Target, a UspA domain-containing protein: MSKHPKQRIAVGIDGSENSHAAVKWAIEHARQSDTVILVHVWHPYVYGTELATAFTIDDTAATELLEAEFVRFVPLAKEHEVMLKRDLIEGDARDTLNIPNIDMLVIGARGHSGIAGILLGSVADYVTRHATVPVVVIPPDNRVTTK

Starting nanobody binder, numbered sequentially along its chain: QVQLVESGGGLVQAGGSLRLSCAVSGRIPSNDDVGWFRQAPGKEREFVATIRWGGGRALYADSVKGRFTISRDTAKNMVFLQMNSLKIEDTALYYCAVIAYDDDDDDPSENYKVYWGQGTQVTVSS

All structures and binding effects here come from computation, not experiment.

## Step 1

In the starting binder, Leu59 rests against target Glu64 and Glu67, Ser109 grazes target Leu84 and Lys85, and Tyr112 contacts target Val74 and Lys78. Does binding get worse or better with L59Y/S109G/Y112L?

Prediction: Worse, most likely. Tyr59 adds target Ala68, while Leu112 trades packing against target Lys78 for Phe70 but keeps its backbone hydrogen bond to Lys78. No single replacement can be blamed.

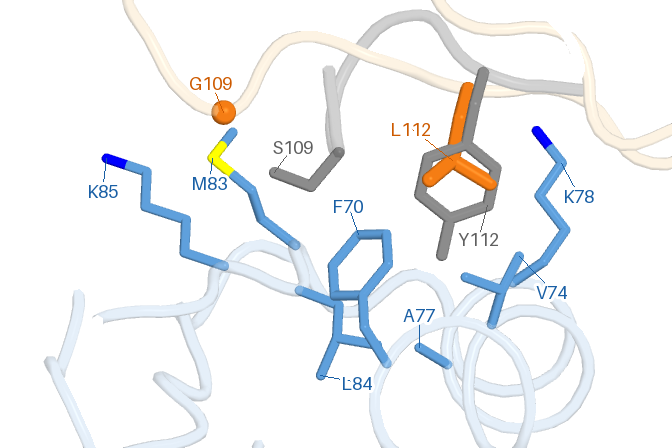
Y112L and S109G near target Phe70, Val74 and Lys85, with old side chains gray, new ones orange and target residues blue. Only one of the repeated predictions is pictured each time, with dashes for its possible hydrogen bonds; the description keeps to bonds found in a majority of the models.

## Step 2

Binder Leu59 contacts target Glu64 and Glu67, and binder Tyr101 brushes target Phe70 and Val71. What is expected of L59Y/Y101F relative to the running best?

Prediction: Likely impaired. The variant cannot be placed reliably on the target, so contacts offer no explanation.

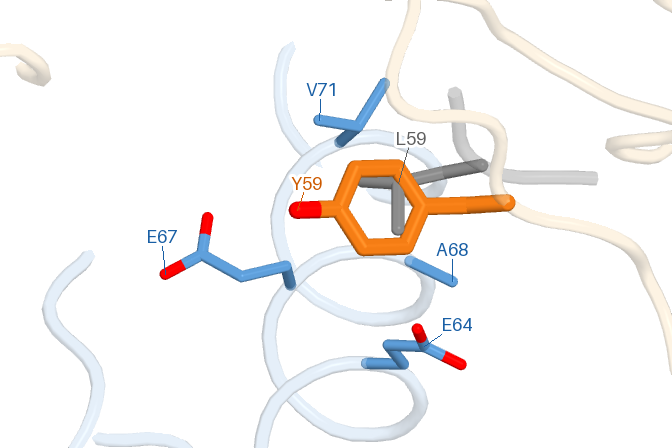
L59Y beside target Glu64, Glu67, Ala68 and Val71.

## Step 3

In the binder's CDR3 loop, Asp107 forms a salt bridge with target Lys85, and Tyr112 lies against target Val74 and Lys78. What happens with D107G/Y112F?

Prediction: Binding probably stays level, so the starting design remains the running best. Phe112 keeps the tyrosine's contacts. The Lys85 bridge disappears while binder Arg57 gains one to target Glu67, so gains and losses may cancel.

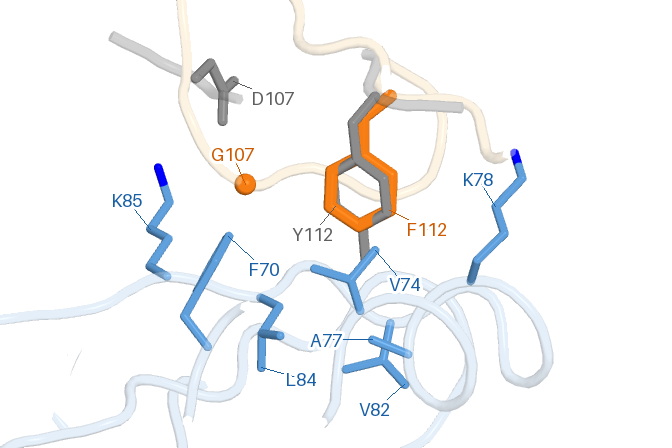
Y112F and D107G near target Val74, Lys78 and Lys85.

## Step 4

Binder Tyr112 contacts target Val74 and Lys78, with a backbone hydrogen bond to the latter. Does Y112F alone make a poorer binder than the running best?

Prediction: No, it is predicted to bind better, and is carried forward. Phe112 settles against target Phe70, Val74 and Leu84, a hydrophobic patch that plausibly prefers a ring without a hydroxyl. This suggests that D107G offsets the benefit in step 3.

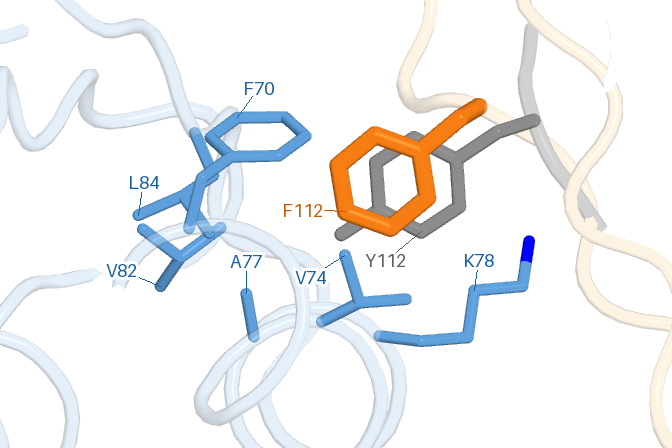
Y112F among target Phe70, Val74, Lys78 and Leu84.

## Step 5

Binder Ile99 touches target Val74, binder Asp107 now lacks a steady partner, and binder Ser109 grazes target Met83. Does binding get worse or better with I99R/D107G/S109G?

Prediction: Far worse, most likely, and no reliable binding arrangement emerges. A charge beside the hydrophobic patch could be costly, and two glycines could loosen CDR3, but these effects cannot be separated.

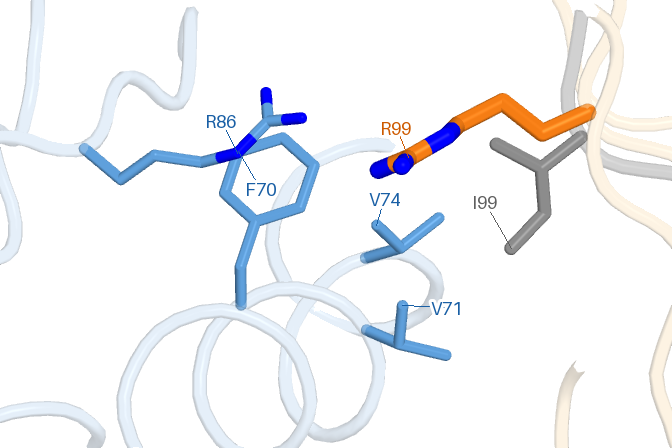
I99R, with the variant laid onto the earlier design's pose, near target Phe70, Val71, Val74 and Arg86.

## Step 6

Binder Tyr101 now leans on target Phe70. What is the expected outcome of Y101F?

Prediction: Likely impaired relative to the running best. Phe101 still meets Phe70, and binder Thr50 gains contact with target Val71, so the contacts do not explain the loss.

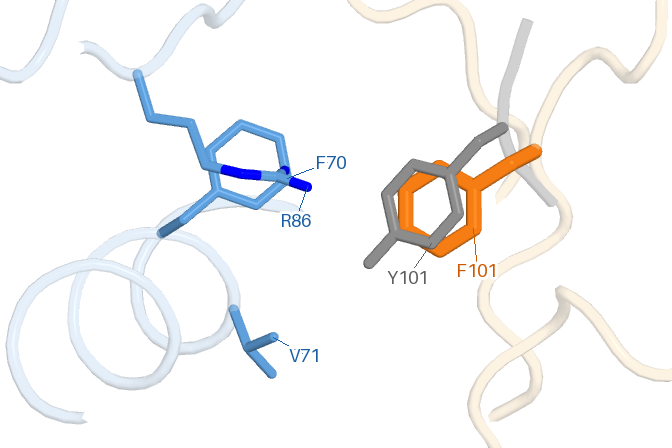
Y101F beside target Phe70, Val71 and Arg86.

## Step 7

Binder Asp107 has no lasting target contact in the running best. What happens when the binder carries D107W?

Prediction: Binding probably deteriorates, although Trp107 lies against target Lys85. Since glycine also appears unfavorable here, aspartate's negative charge may help near that lysine even without a persistent bridge.

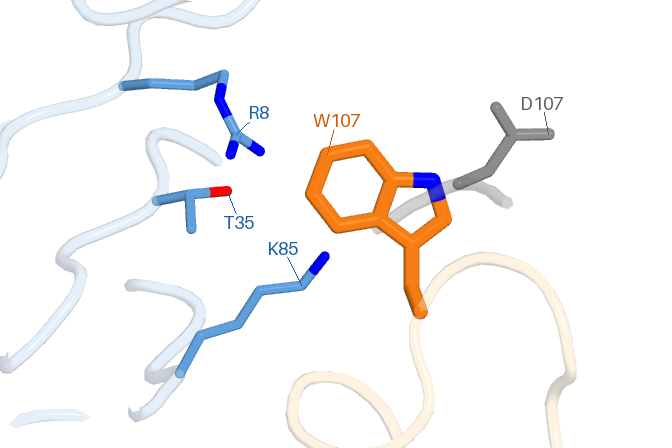
D107W, with the old binder laid onto the new pose, near target Arg8, Thr35 and Lys85.

## Step 8

Binder Arg57, in CDR2, forms a salt bridge with target Glu64, while binder Lys113, in CDR3, has no steady partner. Is R57Y/K113N a poorer binder than the running best?

Prediction: No, it is modelled as a better one, and both replacements are kept. Tyr57 makes no stable contact, but Asn113 hydrogen-bonds to target Lys78, and binder Asp107 regains its bridge to target Lys85. Removing a positive charge near Lys78 may help, though neither replacement is tested alone.

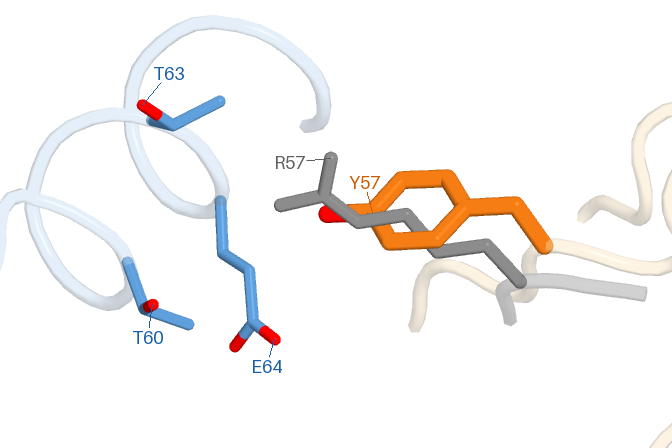
R57Y near target Thr60, Thr63 and Glu64.

## Step 9

Binder Glu110 rests on target Met83 and pairs with the charge of target Lys85. Does binding get worse or better with E110L?

Prediction: Most likely neither, and Glu110 stays. Leu110 contacts both residues, so hydrophobic packing may compensate for the lost salt bridge.

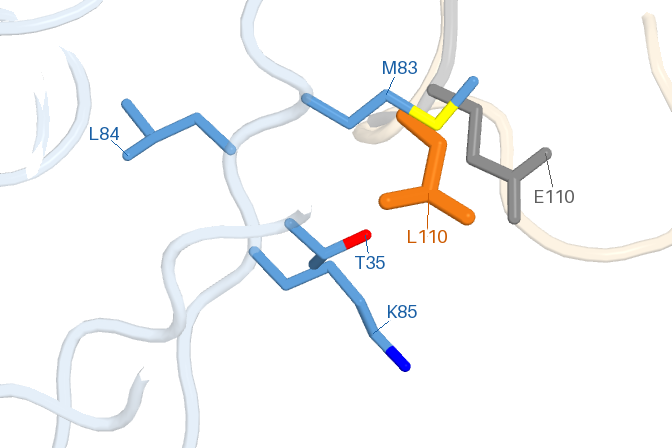
E110L beside target Thr35, Met83 and Lys85.

## Step 10

On the binder, Leu59 contacts target Glu67, Ser109 meets target Phe70 and Lys85, and Glu110 engages target Met83 and Lys85. What is expected of L59R/S109E/E110V?

Prediction: Likely much impaired. Arg59 forms a salt bridge with Glu67, but Glu109 and Val110 only skim the target, and binder Val114 loses target Lys78. The looser CDR3 contacts may outweigh the new bridge.

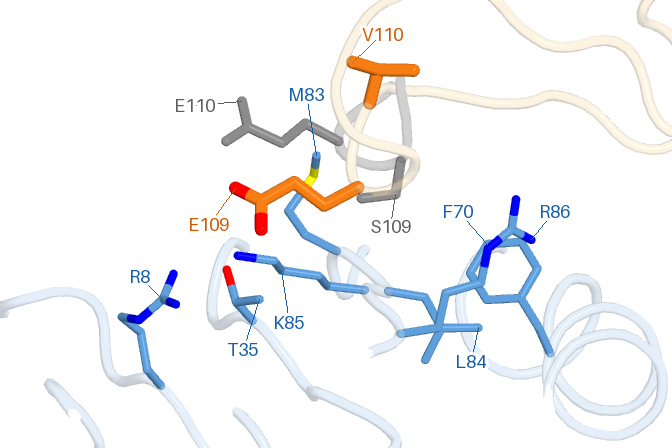
S109E and E110V near target Arg8, Thr35, Met83 and Lys85.

## Step 11

Binder Asp33, in CDR1, only brushes target Val71. What happens to binding with D33S?

Prediction: It probably deteriorates sharply. Ser33 has no steady contact, and binder Glu110 leaves target Met83, while binder Tyr57 and Phe112 gain target Glu64 and Phe70, respectively. These mixed shifts do not account for so large a drop.

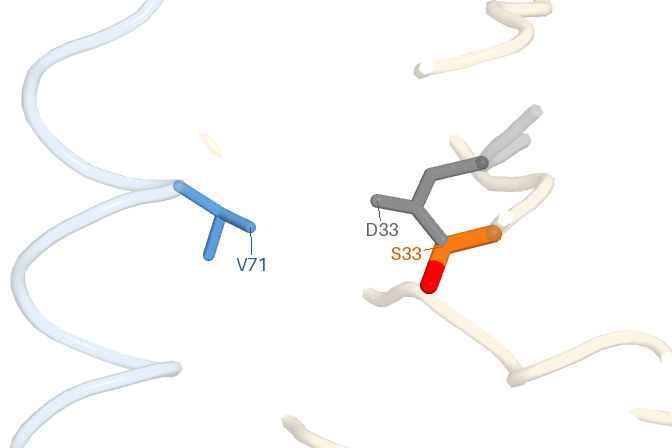
D33S near target Val71.

## Step 12

In the binder, Asp33 grazes target Val71, Leu59 rests on target Glu67, and Tyr101 on target Phe70. Is D33S/L59G/Y101F a poorer binder than the running best?

Prediction: No, it is expected to bind better, and all three replacements are carried forward. Ser33 and Gly59 touch the target lightly, and Phe101 keeps Phe70. Binder Arg52 gains a salt bridge to target Glu67, and binder Phe37 and Tyr57 reach target Val71 and Thr63, respectively. Binder Glu44 loses its bridge to target Lys24, and binder Asn113 its bond to target Lys78.

D33S and Y101F each fare worse alone, so removing the side chain at 59 may let the binder settle in a way that suits them. L59G is not tested alone.

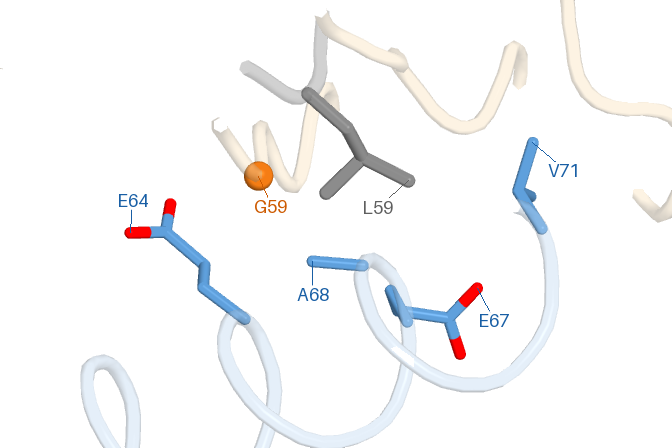
L59G beside target Glu64, Glu67, Ala68 and Val71.

## Step 13

Binder Asp103 has no steady partner, while binder Glu110 bridges to target Arg8 and touches target Thr35, Met83 and Lys85. Does binding get worse or better with D103E/E110D?

Prediction: Most likely neither, so the running best stands. Glu103 remains unengaged, and the shorter Asp110 retains only Lys85, suggesting that the other contacts contribute little.

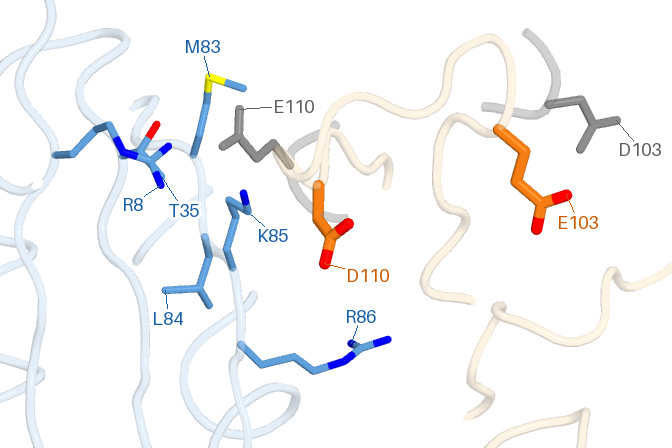
E110D and D103E, shown with target Arg8, Thr35, Met83 and Lys85.

## Step 14

Binder Asn111, in CDR3, makes no consistent target contact. What is the expected outcome of N111S?

Prediction: Likely comparable to the running best, and it is not kept. Ser111 merely grazes target Met83, probably too lightly to matter.

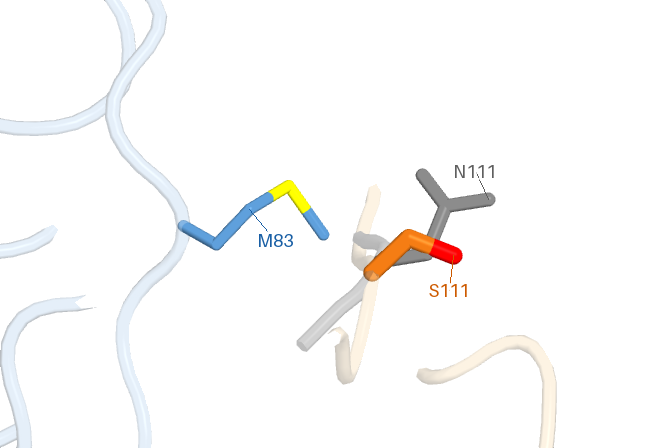
N111S near target Met83.

## Step 15

Binder Pro29, in CDR1, has no stable contact with the target. What happens when the binder carries P29S?

Prediction: Binding probably stays level, and Pro29 remains. Ser29 also appears to lie outside the interface, and a new hydrogen bond from binder Ser33 to target Glu67 brings no evident gain.

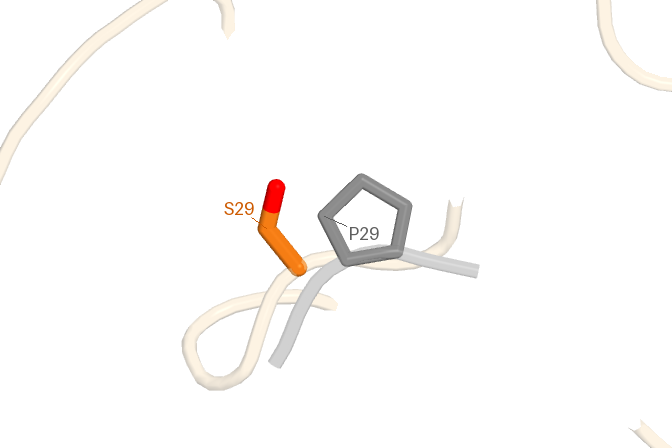
P29S, with no target residue close enough to draw.

## Step 16

Binder Tyr57 contacts target Thr63 and Glu64, and binder Ser109 skims target Phe70, Leu84 and Lys85. Binder Phe112 nestles among target Phe70, Val74, Lys78 and Leu84. Is Y57I/S109R/F112Y a poorer binder than the running best?

Prediction: Yes, it is predicted to be poorer. Ile57 loses Thr63, Arg109 finds no steady partner, and Tyr112 no longer packs against Phe70 or Lys78. A penalty for the restored hydroxyl would fit step 4, though the other replacements may contribute.

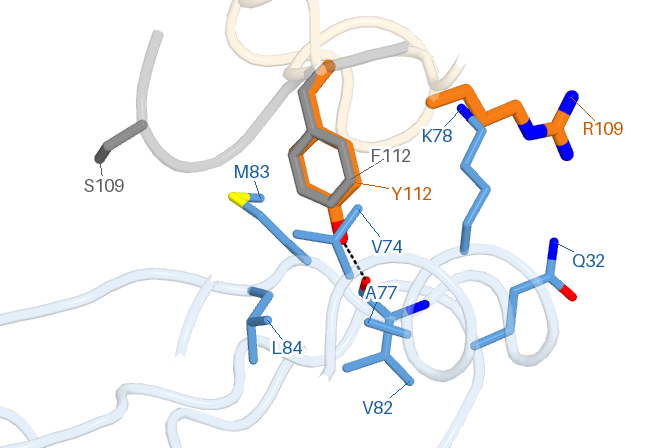
F112Y and S109R near target Val74, Lys78, Met83 and Leu84.

## What this target wants

The overall best design comes from step 12 and carries D33S/R57Y/L59G/Y101F/Y112F/K113N. It is predicted to bind far better than the start.

Final sequence: QVQLVESGGGLVQAGGSLRLSCAVSGRIPSNDSVGWFRQAPGKEREFVATIRWGGGYAGYADSVKGRFTISRDTAKNMVFLQMNSLKIEDTALYYCAVIAFDDDDDDPSENFNVYWGQGTQVTVSS

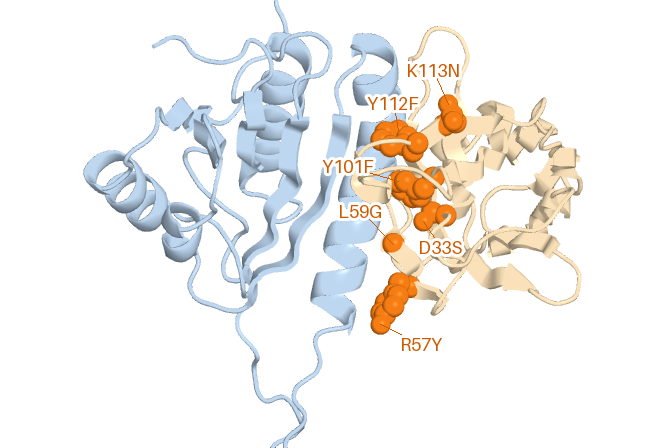
The final complex, with the target pale blue, the binder pale orange and side chains that differ from the start as orange spheres.

The predictions favor hydrophobic side chains covering the target helix at Phe70, Val71, Val74 and Pro75. The binder supplies framework Phe37, Phe47 and Trp116, with CDR3 Ile99, Phe101, Phe112 and Val114. Phenylalanine is favored over tyrosine at 112, but at 101 it succeeds only alongside Ser33 and Gly59.

Around this core, the predictions favor complementary charges, with binder Arg52 facing target Glu67 and binder Asp107 facing target Lys85. Binder Tyr57 covers target Thr63 and Glu64, while binder position 110 tolerates glutamate, aspartate or leucine.

They argue against glycine or tryptophan at binder position 107, and against D33S or Y101F alone. Arginine at 99, tyrosine or arginine at 59, and replacements of Ser109 also warrant caution, although that evidence comes only from combinations.